Interviewer: What is the target?

Designer: A DUF1841 family protein from Nitrospinota, possibly just one domain of it. The binder is a nanobody.

Interviewer: Here is the target: MDFDKESQQRILRVAADKNEGRPTEELDERIARVLELHPEFDSIWEEGDMASIPREINGMIVNPFVHTVLHVIIDRQLQVGDPDYIAAAHTRLTEQGMDSHEALHAIIAIYANLHFAGTRKSTQFDSLDYETQVNSLAYKTE

And the starting nanobody: QVQLVESGGGLVQAGGSLRLSCAASGSIDDYQIFGWYRQAPGKQRELVAAINYKGNTLYADSVKGRFTLSRDNAKNTVYLQMNSLKPEDTAVYYCNVSYWTSYWGQGTQVTVSS

This is the structural model for those sequences.
Amino acid sequence: MDFDKESQQRILRVAADKNEGRPTEELDERIARVLELHPEFDSIWEEGDMASIPREINGMIVNPFVHTVLHVIIDRQLQVGDPDYIAAAHTRLTEQGMDSHEALHAIIAIYANLHFAGTRKSTQFDSLDYETQVNSLAYKTE
Amino acid sequence: QVQLVESGGGLVQAGGSLRLSCAASGSIDDYQIFGWYRQAPGKQRELVAAINYKGNTLYADSVKGRFTLSRDNAKNTVYLQMNSLKPEDTAVYYCNVSYWTSYWGQGTQVTVSS
């Protein structure tokens, strides 16, 4: 799933259909599950294109479309097992006592920072830095 | 790549008015939304107002009826007219341009004295 207008419209459609039964397409079902994790977005989807405005949600400035796409990207990395250190990190964090959704957000934050820094500078995604930062994640460790 | 230049901040008496400007340069698309955010000391940054290319606006409840956001698409510039200013409007005001990638200005101080 890409950061583009088609993805934005797809998310809006899934959000609009939320109460009409489970989506049949695999990608749409993934989006629907992400929306279920983020009920604080429910009223925002009614704003259409204005839903992309970054706003304070749970103490953070968040673009709901960007956040949804990031969840889908990390969820696919976990499903495929590639990169393998993503599943390892999620397991490690949850075994250390971190909530599963919070563990996803920790990984998402690293991915998002690297992706958008590269986009702003027109550089490629730094996979080595991604691995290094993900492997450095810890919860309640000493 | 987008650069944002804010202007128009300053010190004003309660009940007064200020007009903030934000000029964007670089790669600007029709999808991008201009927004004004503010952050007071010890508080989190909050949305004040936003406007899309078509001129559709969104306002925080705390500023509705007092603030007006407008956009000049030819200049890629947005203007925030702030009327009936209150001491609680005191903050650093940040311009934002967003679609998938988000770009922020450096901020302009607005201080409303009682």

Where do they meet?

Designer: Across the target's N-terminal region, residues 47 to 66, and the helix around Arg120. Numbering is sequential along each chain, with no antibody scheme. All structures and binding effects here are computed, not measured.

Interviewer: The first mutant combines L58R and W100M. In CDR2, Leu58 contacts target Ile53; in CDR3, Trp100 lies against target residues including Phe3, Phe65 and Val66. Which way is binding predicted to move?

Designer: Downward. No reliable pose emerges. Both mutations may weaken hydrophobic packing, but their effects can't be separated.

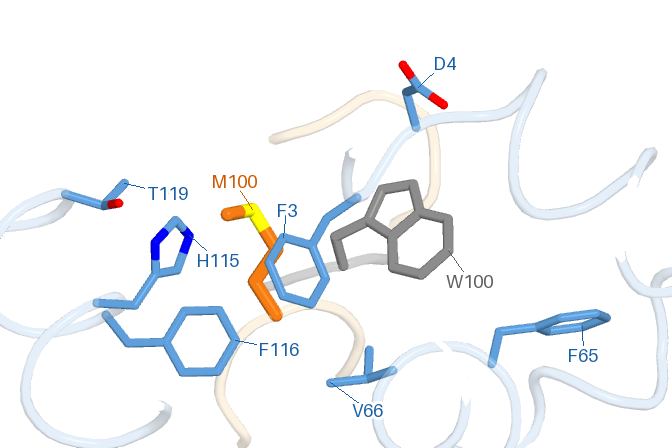
W100M near target Phe3, Phe65 and Val66, with the old side chain gray, the new orange and target residues blue. Dashes in these pictures mark polar contacts in a single prediction; the text goes by what most predictions agree on, which may be fewer bonds.

Interviewer: Next come N96Y, S98A and Y99S in CDR3. Asn96 grazes target Pro54, Ser98 rests on it, and Tyr99 meets target Lys5 and Asn63. Summarise the predicted consequence.

Designer: Reduced binding, with no trustworthy pose. Losing the ring at 99 is one possible cause.

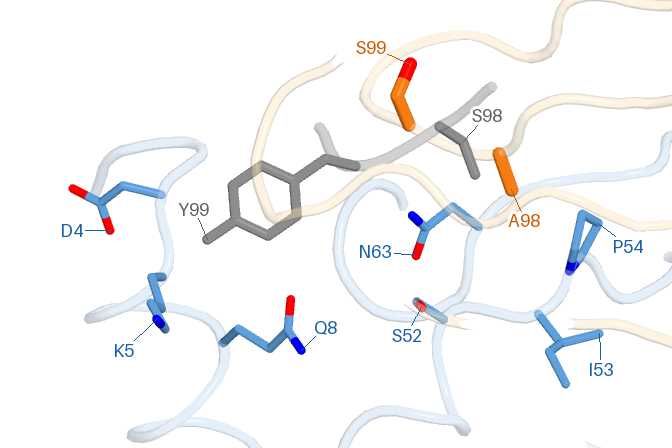
Y99S and S98A near target Lys5, Pro54 and Asn63.

Interviewer: Y99F alone removes the hydroxyl from that tyrosine beside target Lys5. Is affinity expected to rise or fall?

Designer: To fall sharply. The complex becomes uncertain, leaving no contacts to explain why.

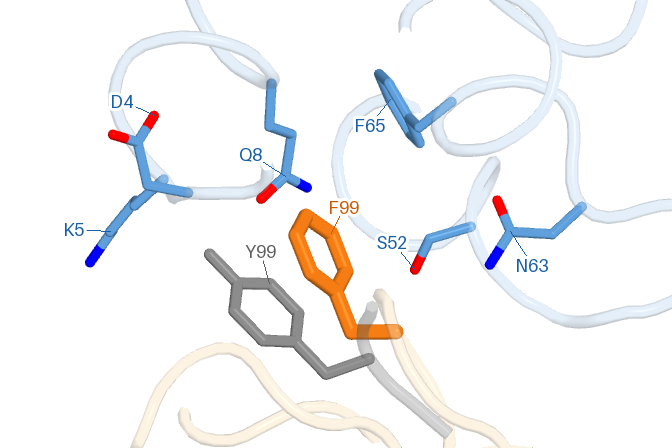
Y99F near target Asp4, Lys5 and Gln8.

Interviewer: N52T alters a CDR2 residue lying against target Met50. What is the expected outcome?

Designer: Likely impaired relative to the parent sequence, with no dependable pose. Threonine's shorter, branched side chain may fit poorly.

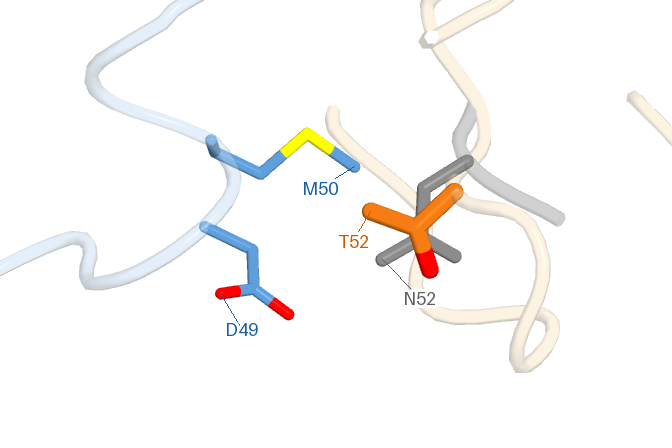
N52T near target Asp49 and Met50.

Interviewer: Take I33T with Y103F. Ile33 in CDR1 touches target Ser52 and Ile53; Tyr103 in CDR3 touches target Arg120. Is the mutant or the parent predicted to bind more tightly?

Designer: The parent. The mutant's placement is unclear. A polar threonine may suit Ile53 badly, though Y103F could also contribute.

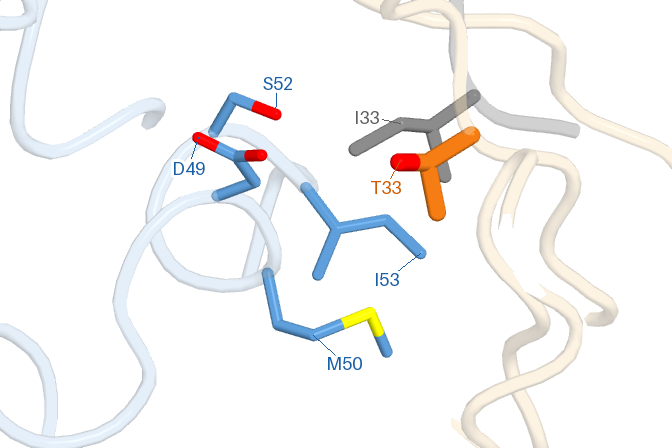
I33T near target Met50, Ser52 and Ile53.

Interviewer: Suppose I'm considering ordering Y31D, L58I and T101R together. Tyr31 in CDR1 contacts target Lys5, Leu58 target Ile53, and Thr101 in CDR3 target Arg120. Better or worse?

Designer: Better, by prediction, so this becomes the parent sequence. Asp31 forms a salt bridge with Lys5, Ile58 covers target Met50 as well as Ile53, and Arg101 hydrogen-bonds to the backbone of target Phe116. The binder's Tyr103 leaves Arg120. Charge pairing and broader packing could both help.

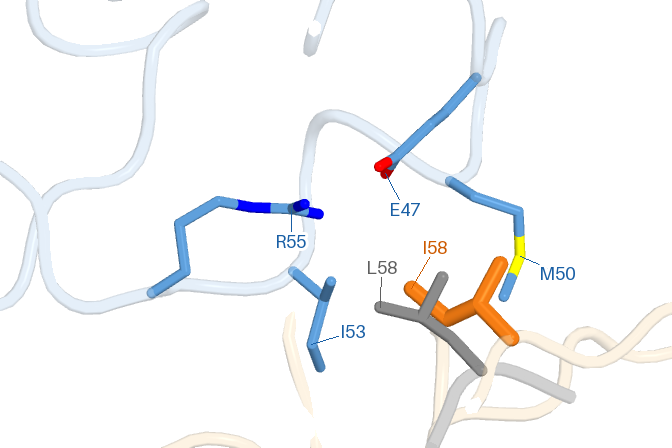
L58I near target Met50 and Ile53.

Interviewer: Now G35L and N56R. Gly35 in CDR1 has no stable target contact, and Asn56 in CDR2 brushes target Met50. Where does modelled binding go?

Designer: Steeply downward, without a credible pose. Leucine may crowd a space that only fits glycine, but neither mutation is isolated.

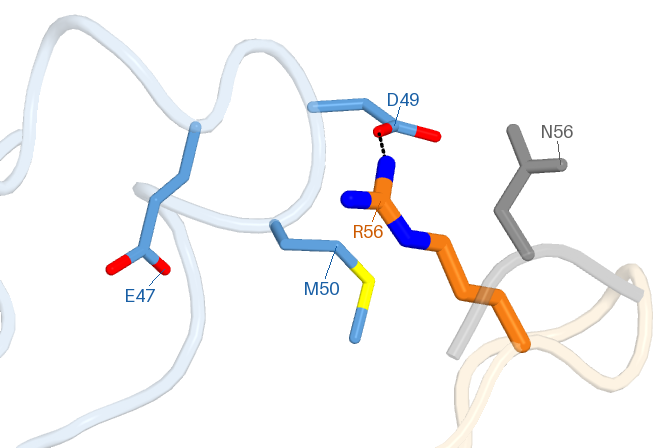
N56R near target Glu47, Asp49 and Met50.

Interviewer: And the predicted consequence of G35A with N56Y, replacing those same residues?

Designer: Reduced binding. Ala35 makes no lasting target contact and Tyr56 only skims Met50, so the contacts don't explain it.

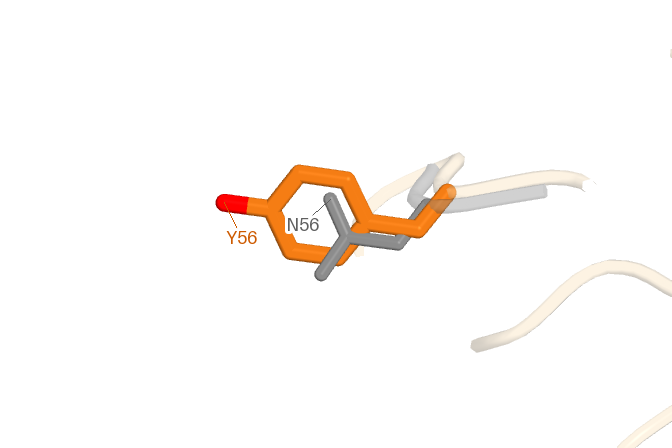
N56Y, with no target residue close enough to be drawn.

Interviewer: N52K lengthens the side chain resting on target Met50 and adds a charge. Does predicted affinity gain or lose?

Designer: It loses, although Lys52 keeps Met50 and forms a salt bridge with target Asp49. Since threonine also fared worse, asparagine's particular size and shape may matter.

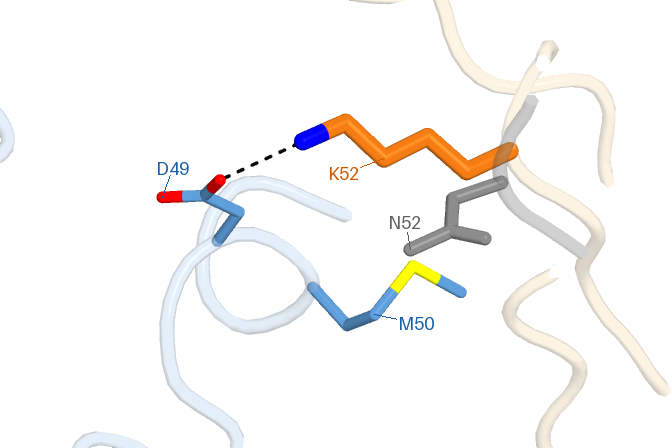
N52K near target Asp49 and Met50.

Interviewer: Consider G35L, S98K and Y99G. Gly35 makes no steady contact, Ser98 touches target Pro54, and Tyr99 hydrogen-bonds to target Gln8 and, through backbone, Asn63. What do you expect?

Designer: Likely much impaired, with no convincing pose. Crowding at 35 or 98, or the missing ring at 99, could be responsible.

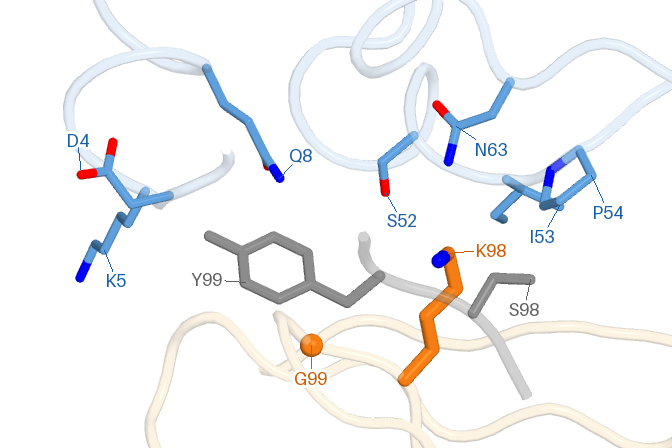
S98K and Y99G near target Gln8, Pro54 and Asn63.

Interviewer: Pair N56R with W100M. Asn56 grazes target Met50; Trp100 hydrogen-bonds to the backbone of target Phe3 and contacts the patch around Phe65. Mutant or parent?

Designer: The mutant is predicted to bind more tightly and becomes the parent. Arg56 forms a salt bridge with target Asp49 and hydrogen-bonds to target Glu47's backbone. Met100 retains Phe3, Asp4 and Phe65. The binder's Asn52 now bonds to Asp49, and framework Gln44 and Leu47 gain contacts while Ala50 and Ser98 lose theirs. Both mutations appeared in poorer mutants, so context seems to matter.

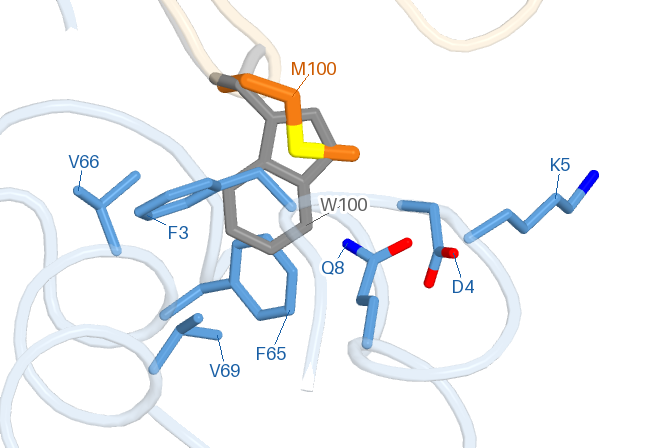
W100M near target Phe3, Asp4 and Phe65.

Interviewer: Would D29T with Y99F be a better or worse order? Asp29 in CDR1 has no steady contact; Tyr99 hydrogen-bonds to the backbone of target Lys5, and its own backbone to target Ser52 and Asn63.

Designer: Better in the prediction, and both carry forward. Thr29 stays out of contact, while Phe99 lies against target Asp4, Lys5 and Gln8. Y99F alone was very damaging earlier, so D29T or the intervening mutations may change how the loop sits.

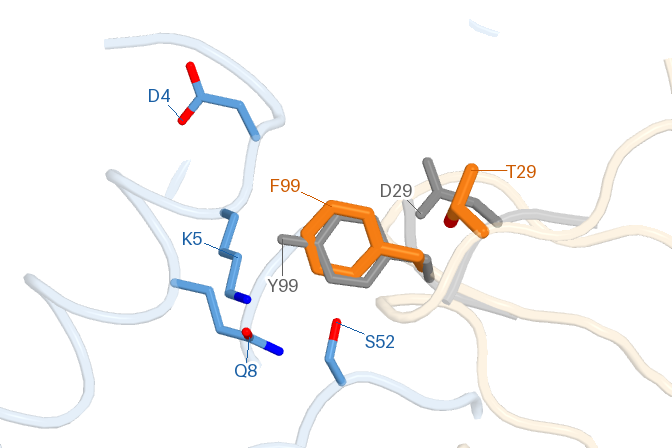
Y99F and D29T, with target Asp4, Lys5 and Gln8.

Interviewer: Next are I51L in CDR2 and S102P in CDR3. Ile51 lightly touches target Met50, and Ser102 target Pro54. Which direction is predicted?

Designer: Far downward. Leu51 still grazes Met50, Pro102 has no steady contact, and the binder's Arg101 leaves target Phe116. Proline might distort CDR3, but these small contact changes hardly explain the drop.

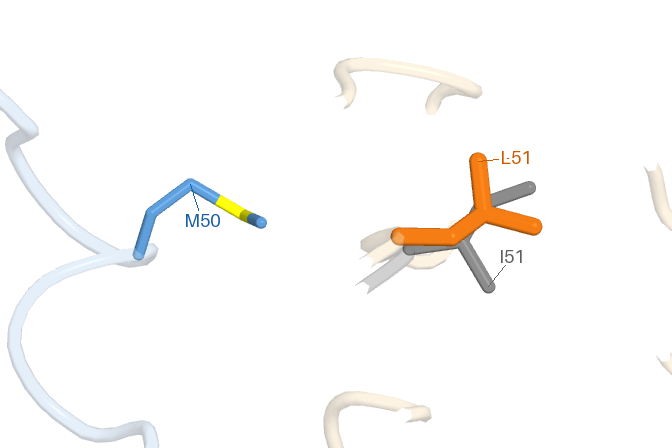
I51L near target Met50.

Interviewer: R56H replaces the arginine bonded to target Glu47 and Asp49. What is the computed effect?

Designer: Essentially unaltered binding, and the parent stays. His56 only brushes target Met50, so the salt bridge appears dispensable.

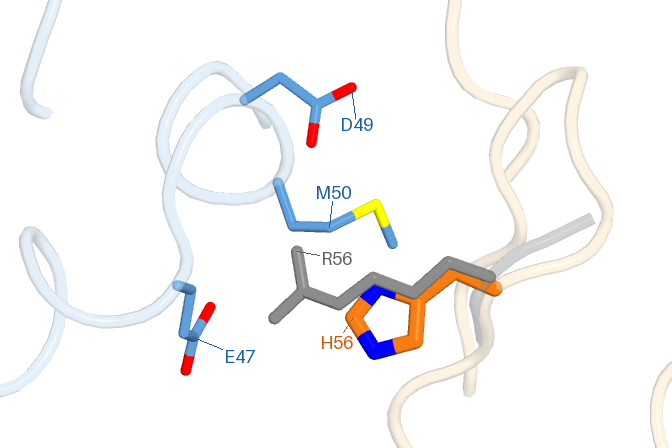
R56H near target Glu47, Asp49 and Met50.

Interviewer: Does swapping that same arginine in R56Y gain or lose predicted affinity?

Designer: Neither. Tyr56 rests on target Met50, while the binder's Asn52 loses its bond to target Asp49. Tyrosine's tolerance here hints that G35A caused the earlier loss, though the parent differed.

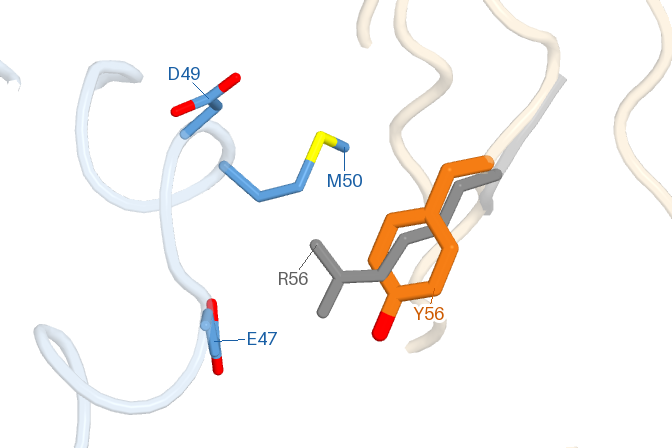
R56Y near target Glu47, Asp49 and Met50.

Interviewer: And the expected outcome of R56W, at the same spot beside target Asp49?

Designer: Likely comparable, so arginine remains. Trp56 skims target Met50, Asn52's bond again disappears, and framework Arg45 reaches target Ile61. Position 56 seems to be a tolerant edge.

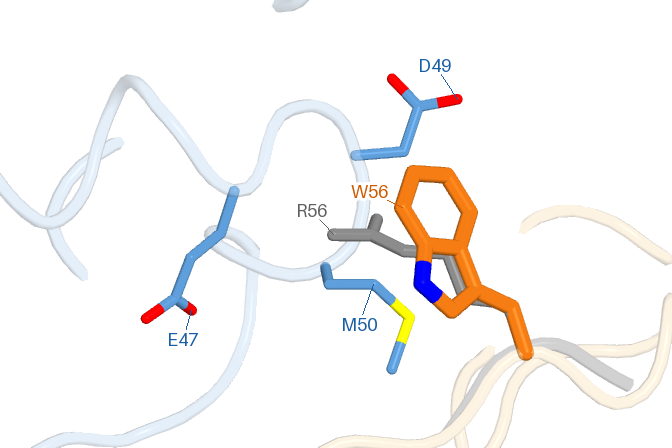
R56W near target Glu47, Asp49 and Met50.

Interviewer: Compare I33V, I58L and F99Y together with the parent. Ile33 contacts target Met50 and Ile53, Ile58 Met50, and Phe99 target Asp4, Lys5 and Gln8. Which binds more tightly?

Designer: The parent, by a wide predicted margin. Val33 keeps its partners, Leu58 adds target Glu47, and Tyr99 bonds to target Lys5 and Asn63 but leaves Asp4 and Gln8. Framework Gln44 loses its hydrogen bond to target Gly59. Looser packing is plausible, with no single culprit identifiable.

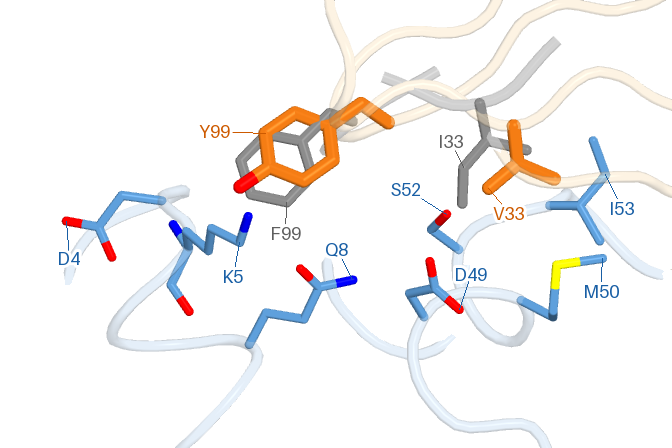
F99Y and I33V near target Lys5, Gln8, Met50 and Ile53.

Interviewer: What about ordering M100H? Met100 sits against target Phe3, Phe65 and Val66. Better or worse?

Designer: Better; predicted binding improves, and it is kept. His100 contacts target Phe3 and Phe116, while the binder's Phe99 leaves target Lys5 and gains Ser52 and Phe65. Asp31 loses its salt bridge. A compact ring may suit these aromatic neighbours while leaving room for Phe99.

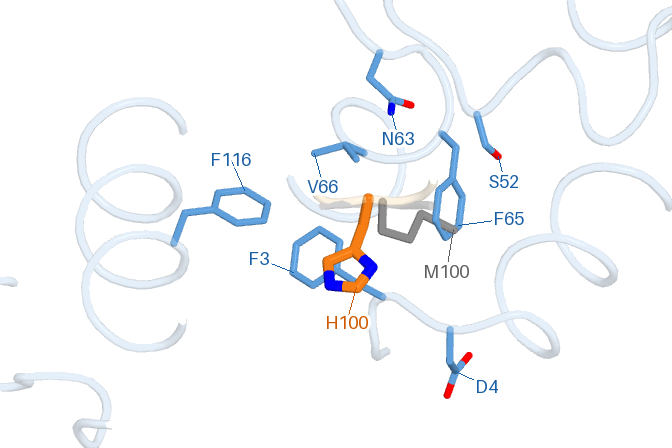
M100H near target Phe3, Phe65 and Phe116.

Interviewer: Which design is best overall?

Designer: That one, predicted to bind far better than the start, with a confidently modelled interface. It carries D29T, Y31D, N56R, L58I, Y99F, W100H and T101R: QVQLVESGGGLVQAGGSLRLSCAASGSITDDQIFGWYRQAPGKQRELVAAINYKGRTIYADSVKGRFTLSRDNAKNTVYLQMNSLKPEDTAVYYCNVSFHRSYWGQGTQVTVSS

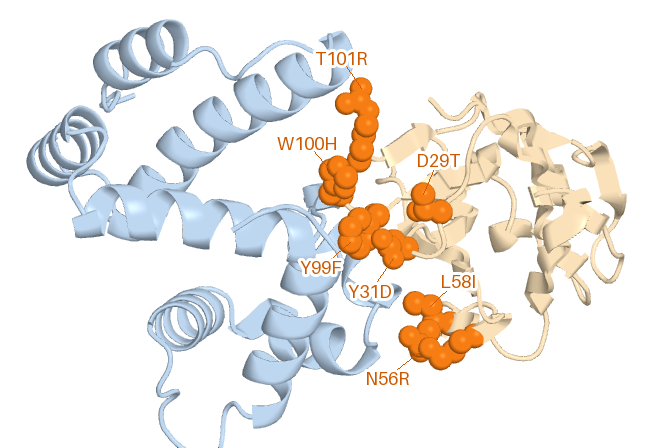
The final complex, with the target pale blue, the binder pale orange and side chains that differ from the start as orange spheres.

Interviewer: What does this target want from a binder?

Designer: The predictions favor hydrophobic cover for target Met50 and Ile53, supplied by the binder's Ile33, Ile58 and Leu47, with framework Tyr37 and Trp104 against target Pro54. In this background, they favor phenylalanine at 99 and histidine at 100, facing target Phe65, Phe3 and Phe116, and asparagine at 52 beside target Asp49.

Salt bridges seem secondary: position 56 accepts arginine or aromatics, and Asp31 ends up simply resting on target Lys5. Arg101 persists despite the like charge of nearby target Arg120.

The predictions discourage threonine or lysine at 52. They also caution against enlarging Gly35, shrinking Ile33, removing the ring at 99 or placing proline at 102, though those changes appeared only in combinations.